# A nanobody against a Riemerella anatipestifer sorting domain protein

A tyrosine lies on a strand at the heart of this site, its ring offering both a greasy face and a polar tip. It belongs to the T9SS type A sorting domain-containing protein of Riemerella anatipestifer. All structures and binding outcomes here come from computer prediction, not experiment.

Target sequence: MDDIVVTETTMSVSNINAKKINLVKNTVVDTQLLFGADADIKIYNVNGQLVKSAKVNNGEALNLSSLPKGVYIVSGEVNGEKVSQKIIKK

Starting nanobody: DVQLQASGGGSVQAGGSLRLSCVASQNISDFYVLGWYRQVPGSQRERVALIIPGIILYAGSVEGRFTISRDNAKNSIYLQMNNLKPEDSAVYYCRAGSGSDYWGQGTQVTVSS

Predicted starting complex, target first:
């Protein structure tokens, strides 16, 4: 099983056999999340609530200034494969 | 239109185990989020466990005792619940979502001391 396991008290990431797929360019975000792929993306908080949805292009930035500080999961599809990346909003 | 059918609830003594199952009417690989939530009367539904691609989240109160899993071939999501406590008594709901969320009908878990 090649799953990444994350808990509320700890986050552990196992990027298994997966090709390294960089949906986002910066995983620590002040105000702007930068994308490295064309995708329809979804951003979830750690409670699993969808907090943002957008269609983005490679090189595009998405403003996250409205999001509280914390950990978020950015999910999207790149080359037919669903991927997620953890980000930290400052 | 997606249908989710939850099952596996029941009554057990504290310290016991149950395994919940949730069968989807379509391929669960189509969803970004798959999970289990629970609710007691008078409270809001709380996240118990959630699968997002490459990431699994648990509520702190169940970490180390509960395990979420999936079987894509059976279009099923599972929750293995070990070392059950009376505080785990609730209706458990499965969830599948991507843009829209779909919920199972719930399965009652009752843990007696």
């Amino acid at each position: 099983m090649d799953d990444i396991v994350v808990t509320e008290t700890t986050m552990s990431v196992s990027n298994i056999n997966a090709k390294k797929i960089n949906l986002v360019k910066n995983t620590v975000v002040d105000t702007q999340l930068l994308f490295g792929a064309d995708a329809d993306i979804k951003i979830y908080n750690v409670n699993g609530q969808l907090v943002k949805s957008a269609k983005v292009n490679n090189g595009e930035a998405l403003n996250l200034s409205s999001l509280p500080k914390g950990v978020y999961i950015v999910s999207g599809e790149v080359n037919g494969e669903k991927v997620s990346q953890k980000i930290i909003k400052k | 239109d997606v249908q989710l059918q939850a099952s596996g609830g029941g009554s057990v003594q504290a310290g016991g185990s149950l395994r919940l199952s949730c069968v989807a009417s379509q391929n669960i690989s189509d969803f970004y989020v798959l999970g289990w939530y629970r609710q007691v009367p008078g409270s809001q539904r709380e996240r118990v466990a959630l699968i997002i691609p490459g990431i699994i989240l648990y509520a702190g109160s169940v970490e180390g005792r509960f395990t979420i899993s999936r079987d894509n071939a059976k279009n099923s999501i599972y929750l293995q619940m070990n070392n059950l406590k009376p505080e785990d008594s609730a209706v458990y709901y499965c969830r599948a979502g991507s843009g829209s969320d779909y919920w199972g009908q719930g399965t009652q878990v009752t843990v007696s001391s």

Numbering runs sequentially along each chain, without an antibody scheme. The tyrosine is the target's Tyr44, met by binder Val33 and Ile52. Each design is compared with the parent, the best design so far.

## The CDR2 and CDR1 loops

What does I55T do in CDR2? It comes out behind in the prediction. Binder Ile55 rests against target Ile73, whereas the threonine design cannot be placed reliably. A shorter, polar side chain probably suits this greasy neighbor less well.

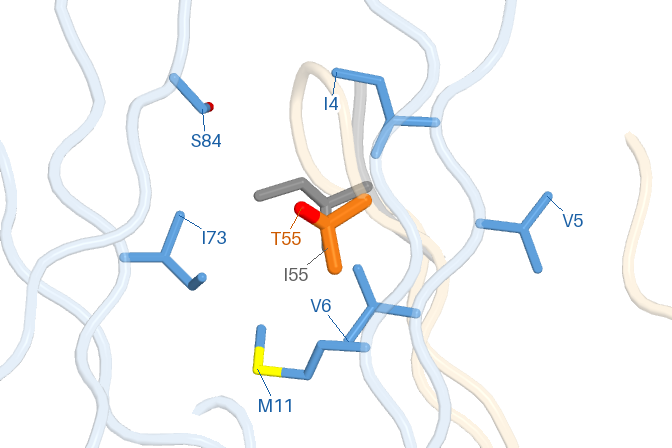
I55T laid onto the parent's pose near target Val6, Ile73 and Ser84, with the old side chain gray, the new one orange and target residues blue. Dashes in these pictures mark polar contacts in a single prediction; only those that persist from model to model count as bonds in the text.

How does A59V, further along CDR2, fare? Predicted binding is about the same, and the parent stays. Neither residue keeps in contact with the target, so the extra carbons apparently have nothing to engage.

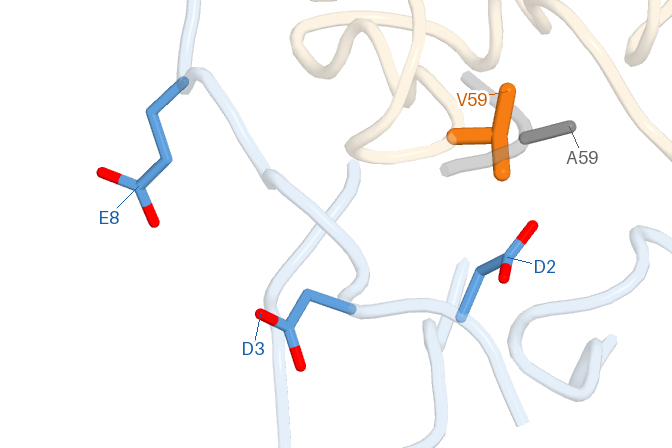
A59V with target Asp2, Asp3 and Glu8.

What follows from Y32I in CDR1? The modelled interaction holds level, and the swap is not kept. Binder Tyr32 lies against target Lys42, Ser75, Gly76 and Lys82, while isoleucine leans on Tyr44 instead. One hydrophobic contact may substitute for the broader fit of the ring.

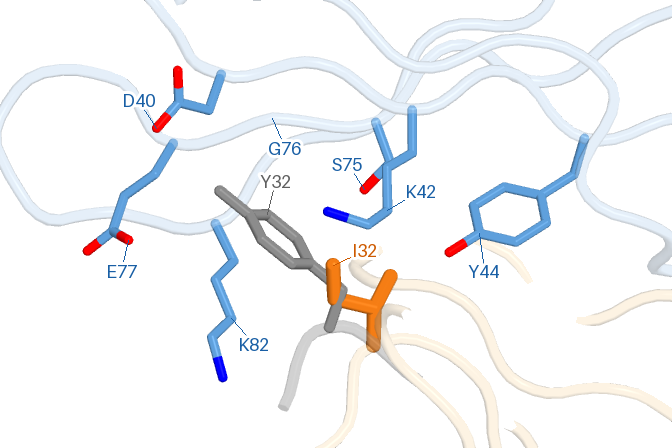
Y32I with target Lys42, Tyr44, Ser75, Gly76 and Lys82.

## CDR3 and the middle of CDR2

What is the effect of G99D in CDR3? It is predicted to boost binding. Binder Gly99 only grazes target Lys42 and Leu50, but aspartate forms a salt bridge with Lys42. This pairing of opposite charges is the likely gain, and the design becomes the parent.

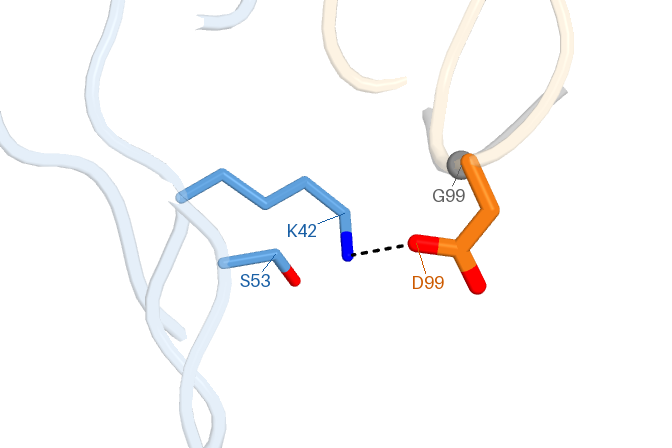
G99D with target Lys42 and Ser53.

How do L57W in CDR2 and S98K in CDR3 fare together? The modelled interface deteriorates sharply, and no dependable arrangement emerges. In the parent, Leu57 nestles against target Val6 and Val46, and Ser98 skims Lys42, Tyr44 and Leu50. Tryptophan could crowd the valines, or the new lysine could repel Lys42; the pair cannot tell us which.

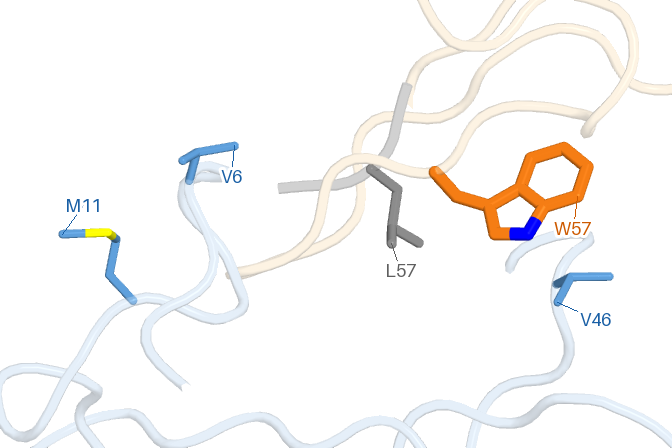
L57W with target Val6, Met11 and Val46.

What about Y58W in CDR2 with D99S in CDR3? The prediction is essentially unchanged, so neither is kept. Binder Tyr58 only brushes target Val5, while tryptophan settles against it and the backbones hydrogen-bond. Ser99 gives up the salt bridge to target Lys42. A gain may be offsetting a loss.

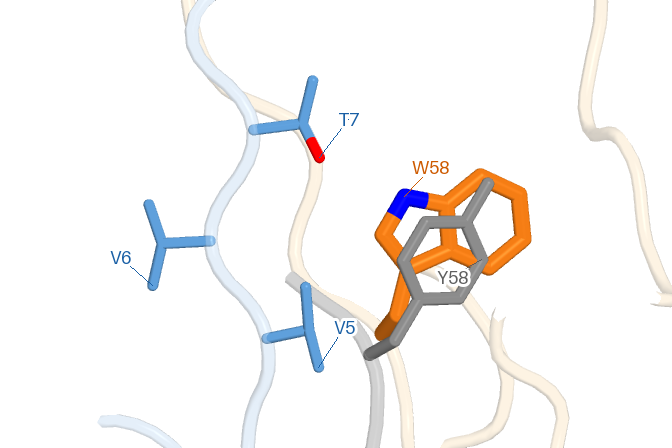
Y58W with target Val5, Val6 and Thr7.

Where does I55V combined with D99Y land? It comes out behind in the prediction, with its placement uncertain. The parent's Ile55 touches target Ile73 and Ser84, and its Asp99 pairs with Lys42. Valine shortens the first side chain and tyrosine removes the charge of the second, so either could be responsible.

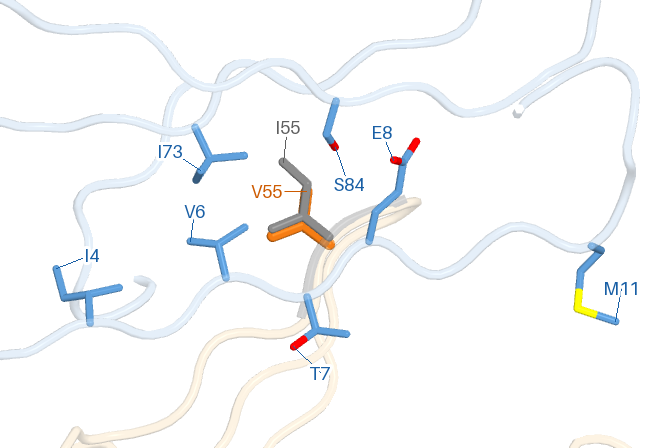
I55V with target Val6, Ile73 and Ser84.

## Around the tip of CDR2

What does G54S change? The modelled interaction gets much stronger, making this the new parent. Binder Gly54 has no lasting contact, whereas Ser54 hydrogen-bonds through its backbone to target Thr9. Nearby, binder Ile52 gains contact with Tyr44 and a backbone hydrogen bond to Ser84, and Ile55 reaches Gln85. Serine is less flexible than glycine and may hold the loop in a shape that fits.

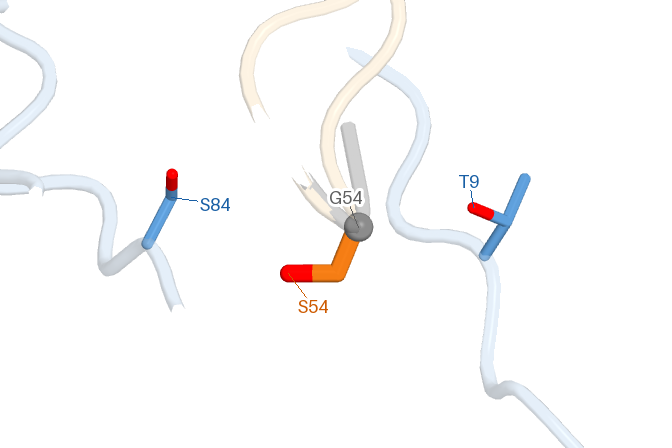
G54S with target Thr9 and Ser84.

How does F31W, over in CDR1, compare? It is expected to hurt. Binder Phe31 lightly touches target Lys82, and tryptophan keeps no steady contact. Binder Ser29 and Ile52 also lose their backbone hydrogen bonds to Lys82 and Ser84, respectively, and Tyr32 leaves Gly76. The larger ring may be displacing its neighbors.

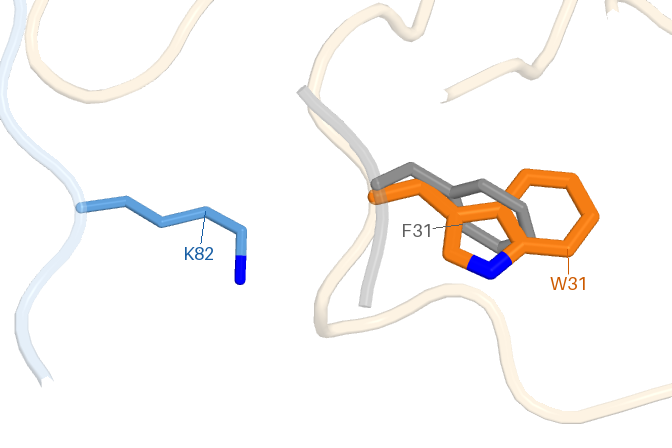
F31W with target Lys82.

What happens with S54F? It is predicted to diminish binding greatly. The bonds from binder Ser54 to target Thr9 vanish, and phenylalanine lies against Asn15, Lys82, Val83 and Ser84. These different partners suggest that the ring forces a less favorable seating.

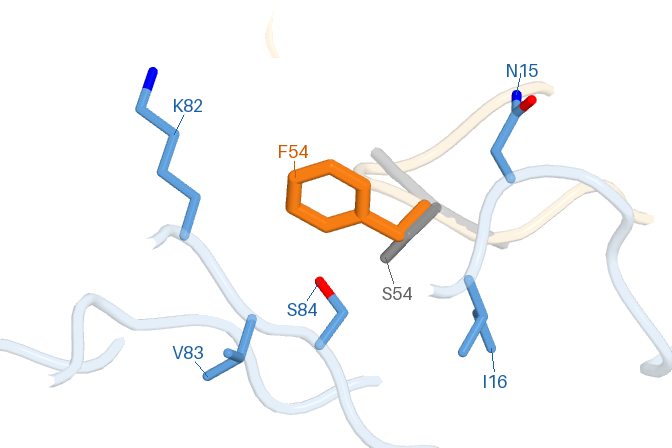
S54F, with the parent laid onto the new pose, beside target Asn15, Lys82, Val83 and Ser84.

And P53G, next door? The modelled interaction gets weaker. Binder Pro53 sits against target Lys82 and Val83 and hydrogen-bonds through its backbone to Ser84; glycine merely skims Ser75 and Ser84. Proline probably contributes both a nonpolar surface and stiffness.

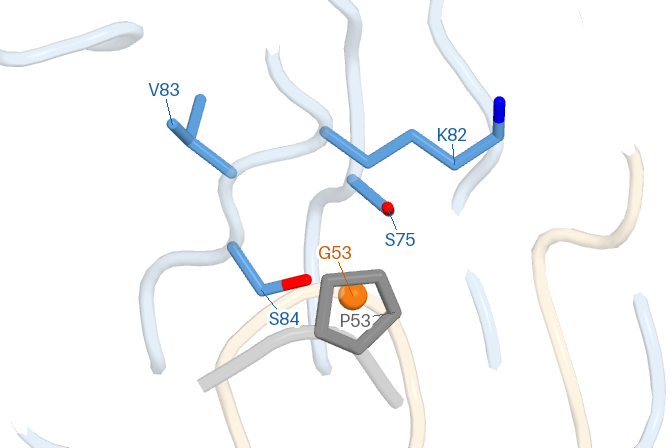
P53G with target Ser75, Lys82, Val83 and Ser84.

What comes of Y32R in CDR1 with I52S in CDR2? The design falls far behind in the prediction and has no trustworthy placement. In the parent, Tyr32 spans target Lys42, Tyr44, Ser75, Gly76 and Lys82, while Ile52 covers Tyr44 and Ile73. Arginine would put positive charge between lysines, and serine would strip away hydrophobic cover, but their effects cannot be separated.

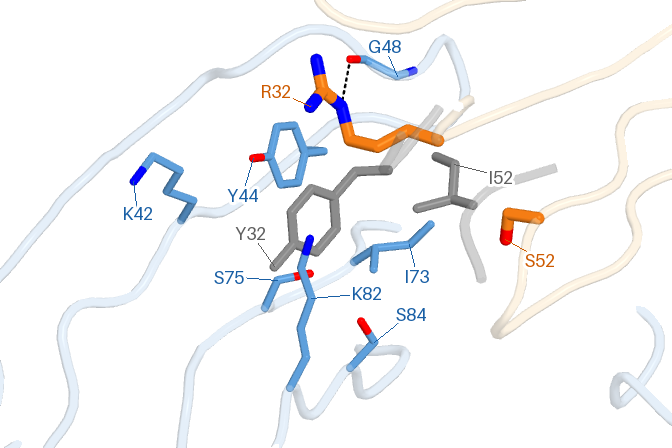
Y32R and I52S with target Lys42, Tyr44, Ile73 and Lys82.

How do I56Y in CDR2 and G97A in CDR3 perform? The modelled interface improves, and both pass into the parent. Like isoleucine, Tyr56 bonds backbone to backbone with target Thr7 and leans on Thr9. Binder position 97 has no stable contact either way. The contacts do not explain the gain, and neither swap can claim it alone.

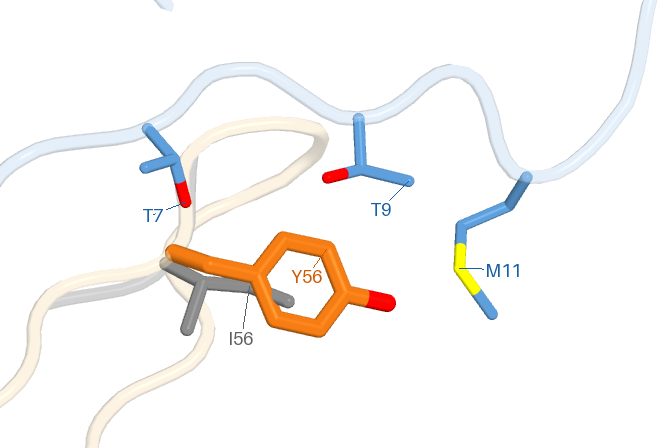
I56Y with target Thr7, Thr9 and Met11.

## The target's Val46 loop and neighboring strands

What does L50I do at the base of CDR2? Predicted binding hardly moves, and the parent stays. Both side chains lightly touch target Val46, Asn47 and Gly48. Binder Pro53 loses contact with Val83, and Ser61 its hydrogen bond to Asp2, at no evident cost.

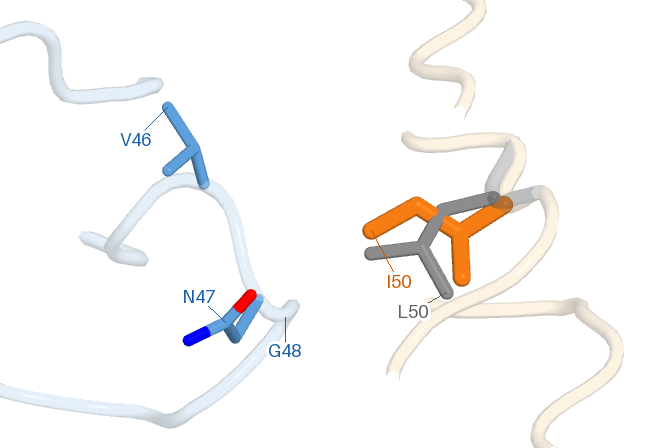
L50I with target Val46, Asn47 and Gly48.

How does S29N in CDR1 fare alongside L50A? The pair is expected to hurt. Asn29 keeps the backbone hydrogen bond to target Lys82, but Ala50 loses touch with the Val46 loop, and binder Tyr56 slips off Thr9. Lost bulk at position 50 is a plausible cause, though neither swap is tested alone.

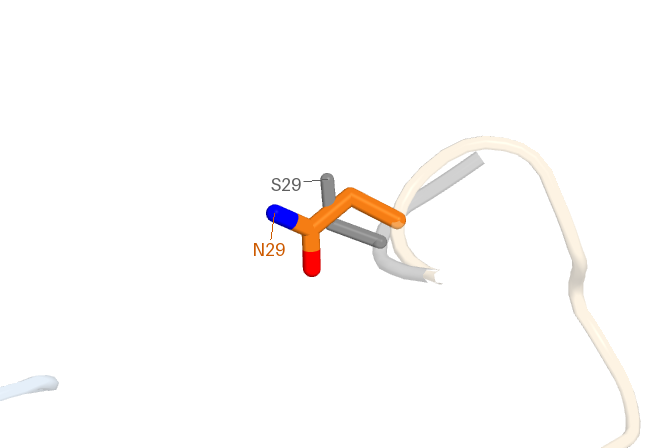
S29N, with no target residue close enough to be drawn.

What is the result of R95N in CDR3? The modelled interaction gets far weaker. Binder Arg95 hydrogen-bonds to the backbone of target Gly48, while asparagine makes no lasting contact; binder Ser61 also lets go of Asp2. Asparagine can donate hydrogen bonds but probably lacks the reach.

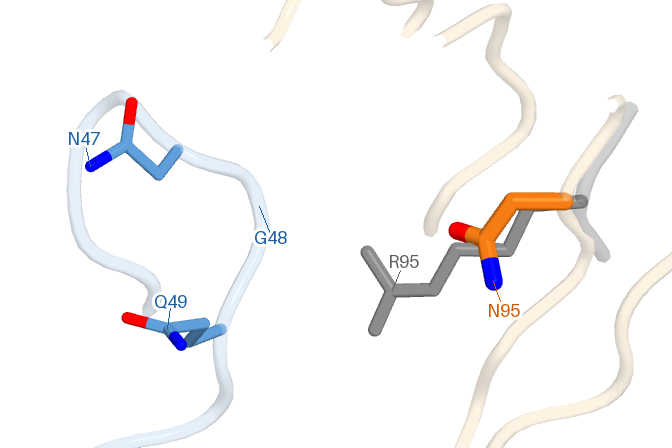
R95N with target Asn47, Gly48 and Gln49.

Where does I55L leave the design? It comes out behind in the prediction. Binder Ile55 contacts target Glu8, Ile73, Ser84, Gln85 and Lys86; leucine trades Lys86 for Val6. Binder Pro53 gains a backbone-to-backbone bond with Ser84 and Leu57 reaches Ile73, while Ser61 loses Asp2. These mixed changes give no clear explanation, though isoleucine's particular shape may matter.

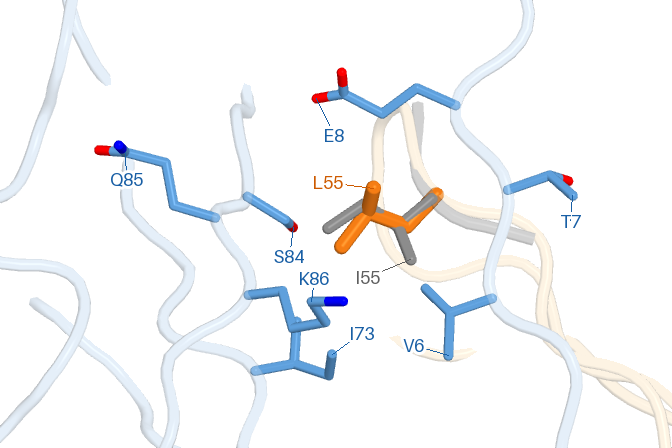
I55L with target Val6, Glu8, Ile73, Ser84, Gln85 and Lys86.

## What this target wants

The best design carries G54S, I56Y, G97A and G99D. It comes out far ahead of the start in the prediction, with a confidently modelled interface.

Final nanobody: DVQLQASGGGSVQAGGSLRLSCVASQNISDFYVLGWYRQVPGSQRERVALIIPSIYLYAGSVEGRFTISRDNAKNSIYLQMNNLKPEDSAVYYCRAASDSDYWGQGTQVTVSS

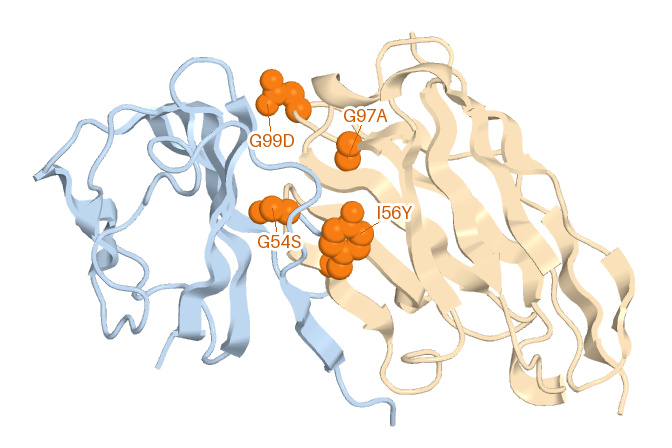
The final complex, target pale blue and binder pale orange, with side chains that differ from the start as orange spheres.

The predictions favor a CDR2 that runs along the target's early strand, with binder Ser54, Tyr56 and Tyr58 bonding backbone to backbone with target Thr9, Thr7 and Val5. Within that loop they favor rigid proline at 53, serine over glycine or phenylalanine at 54, and isoleucine over threonine or leucine at 55. Hydrophobic Ile52 and Leu57 cover target Tyr44, Ile73, Val6 and Val46, though both are changed only in paired swaps.

In CDR3, the predictions favor long Arg95 reaching the target's Gly48 backbone and acidic Asp99 facing Lys42. Tyr56 and Ala97 are supported only together. Binder positions 32 and 50 tolerate isoleucine, and 59 tolerates valine.

Extra bulk at binder positions 31 and 54, glycine at 53 and a shorter side chain at 95 are all expected to hurt. Positive charge near target Lys42 and Lys82 also looks best avoided, although that evidence comes only from combined swaps.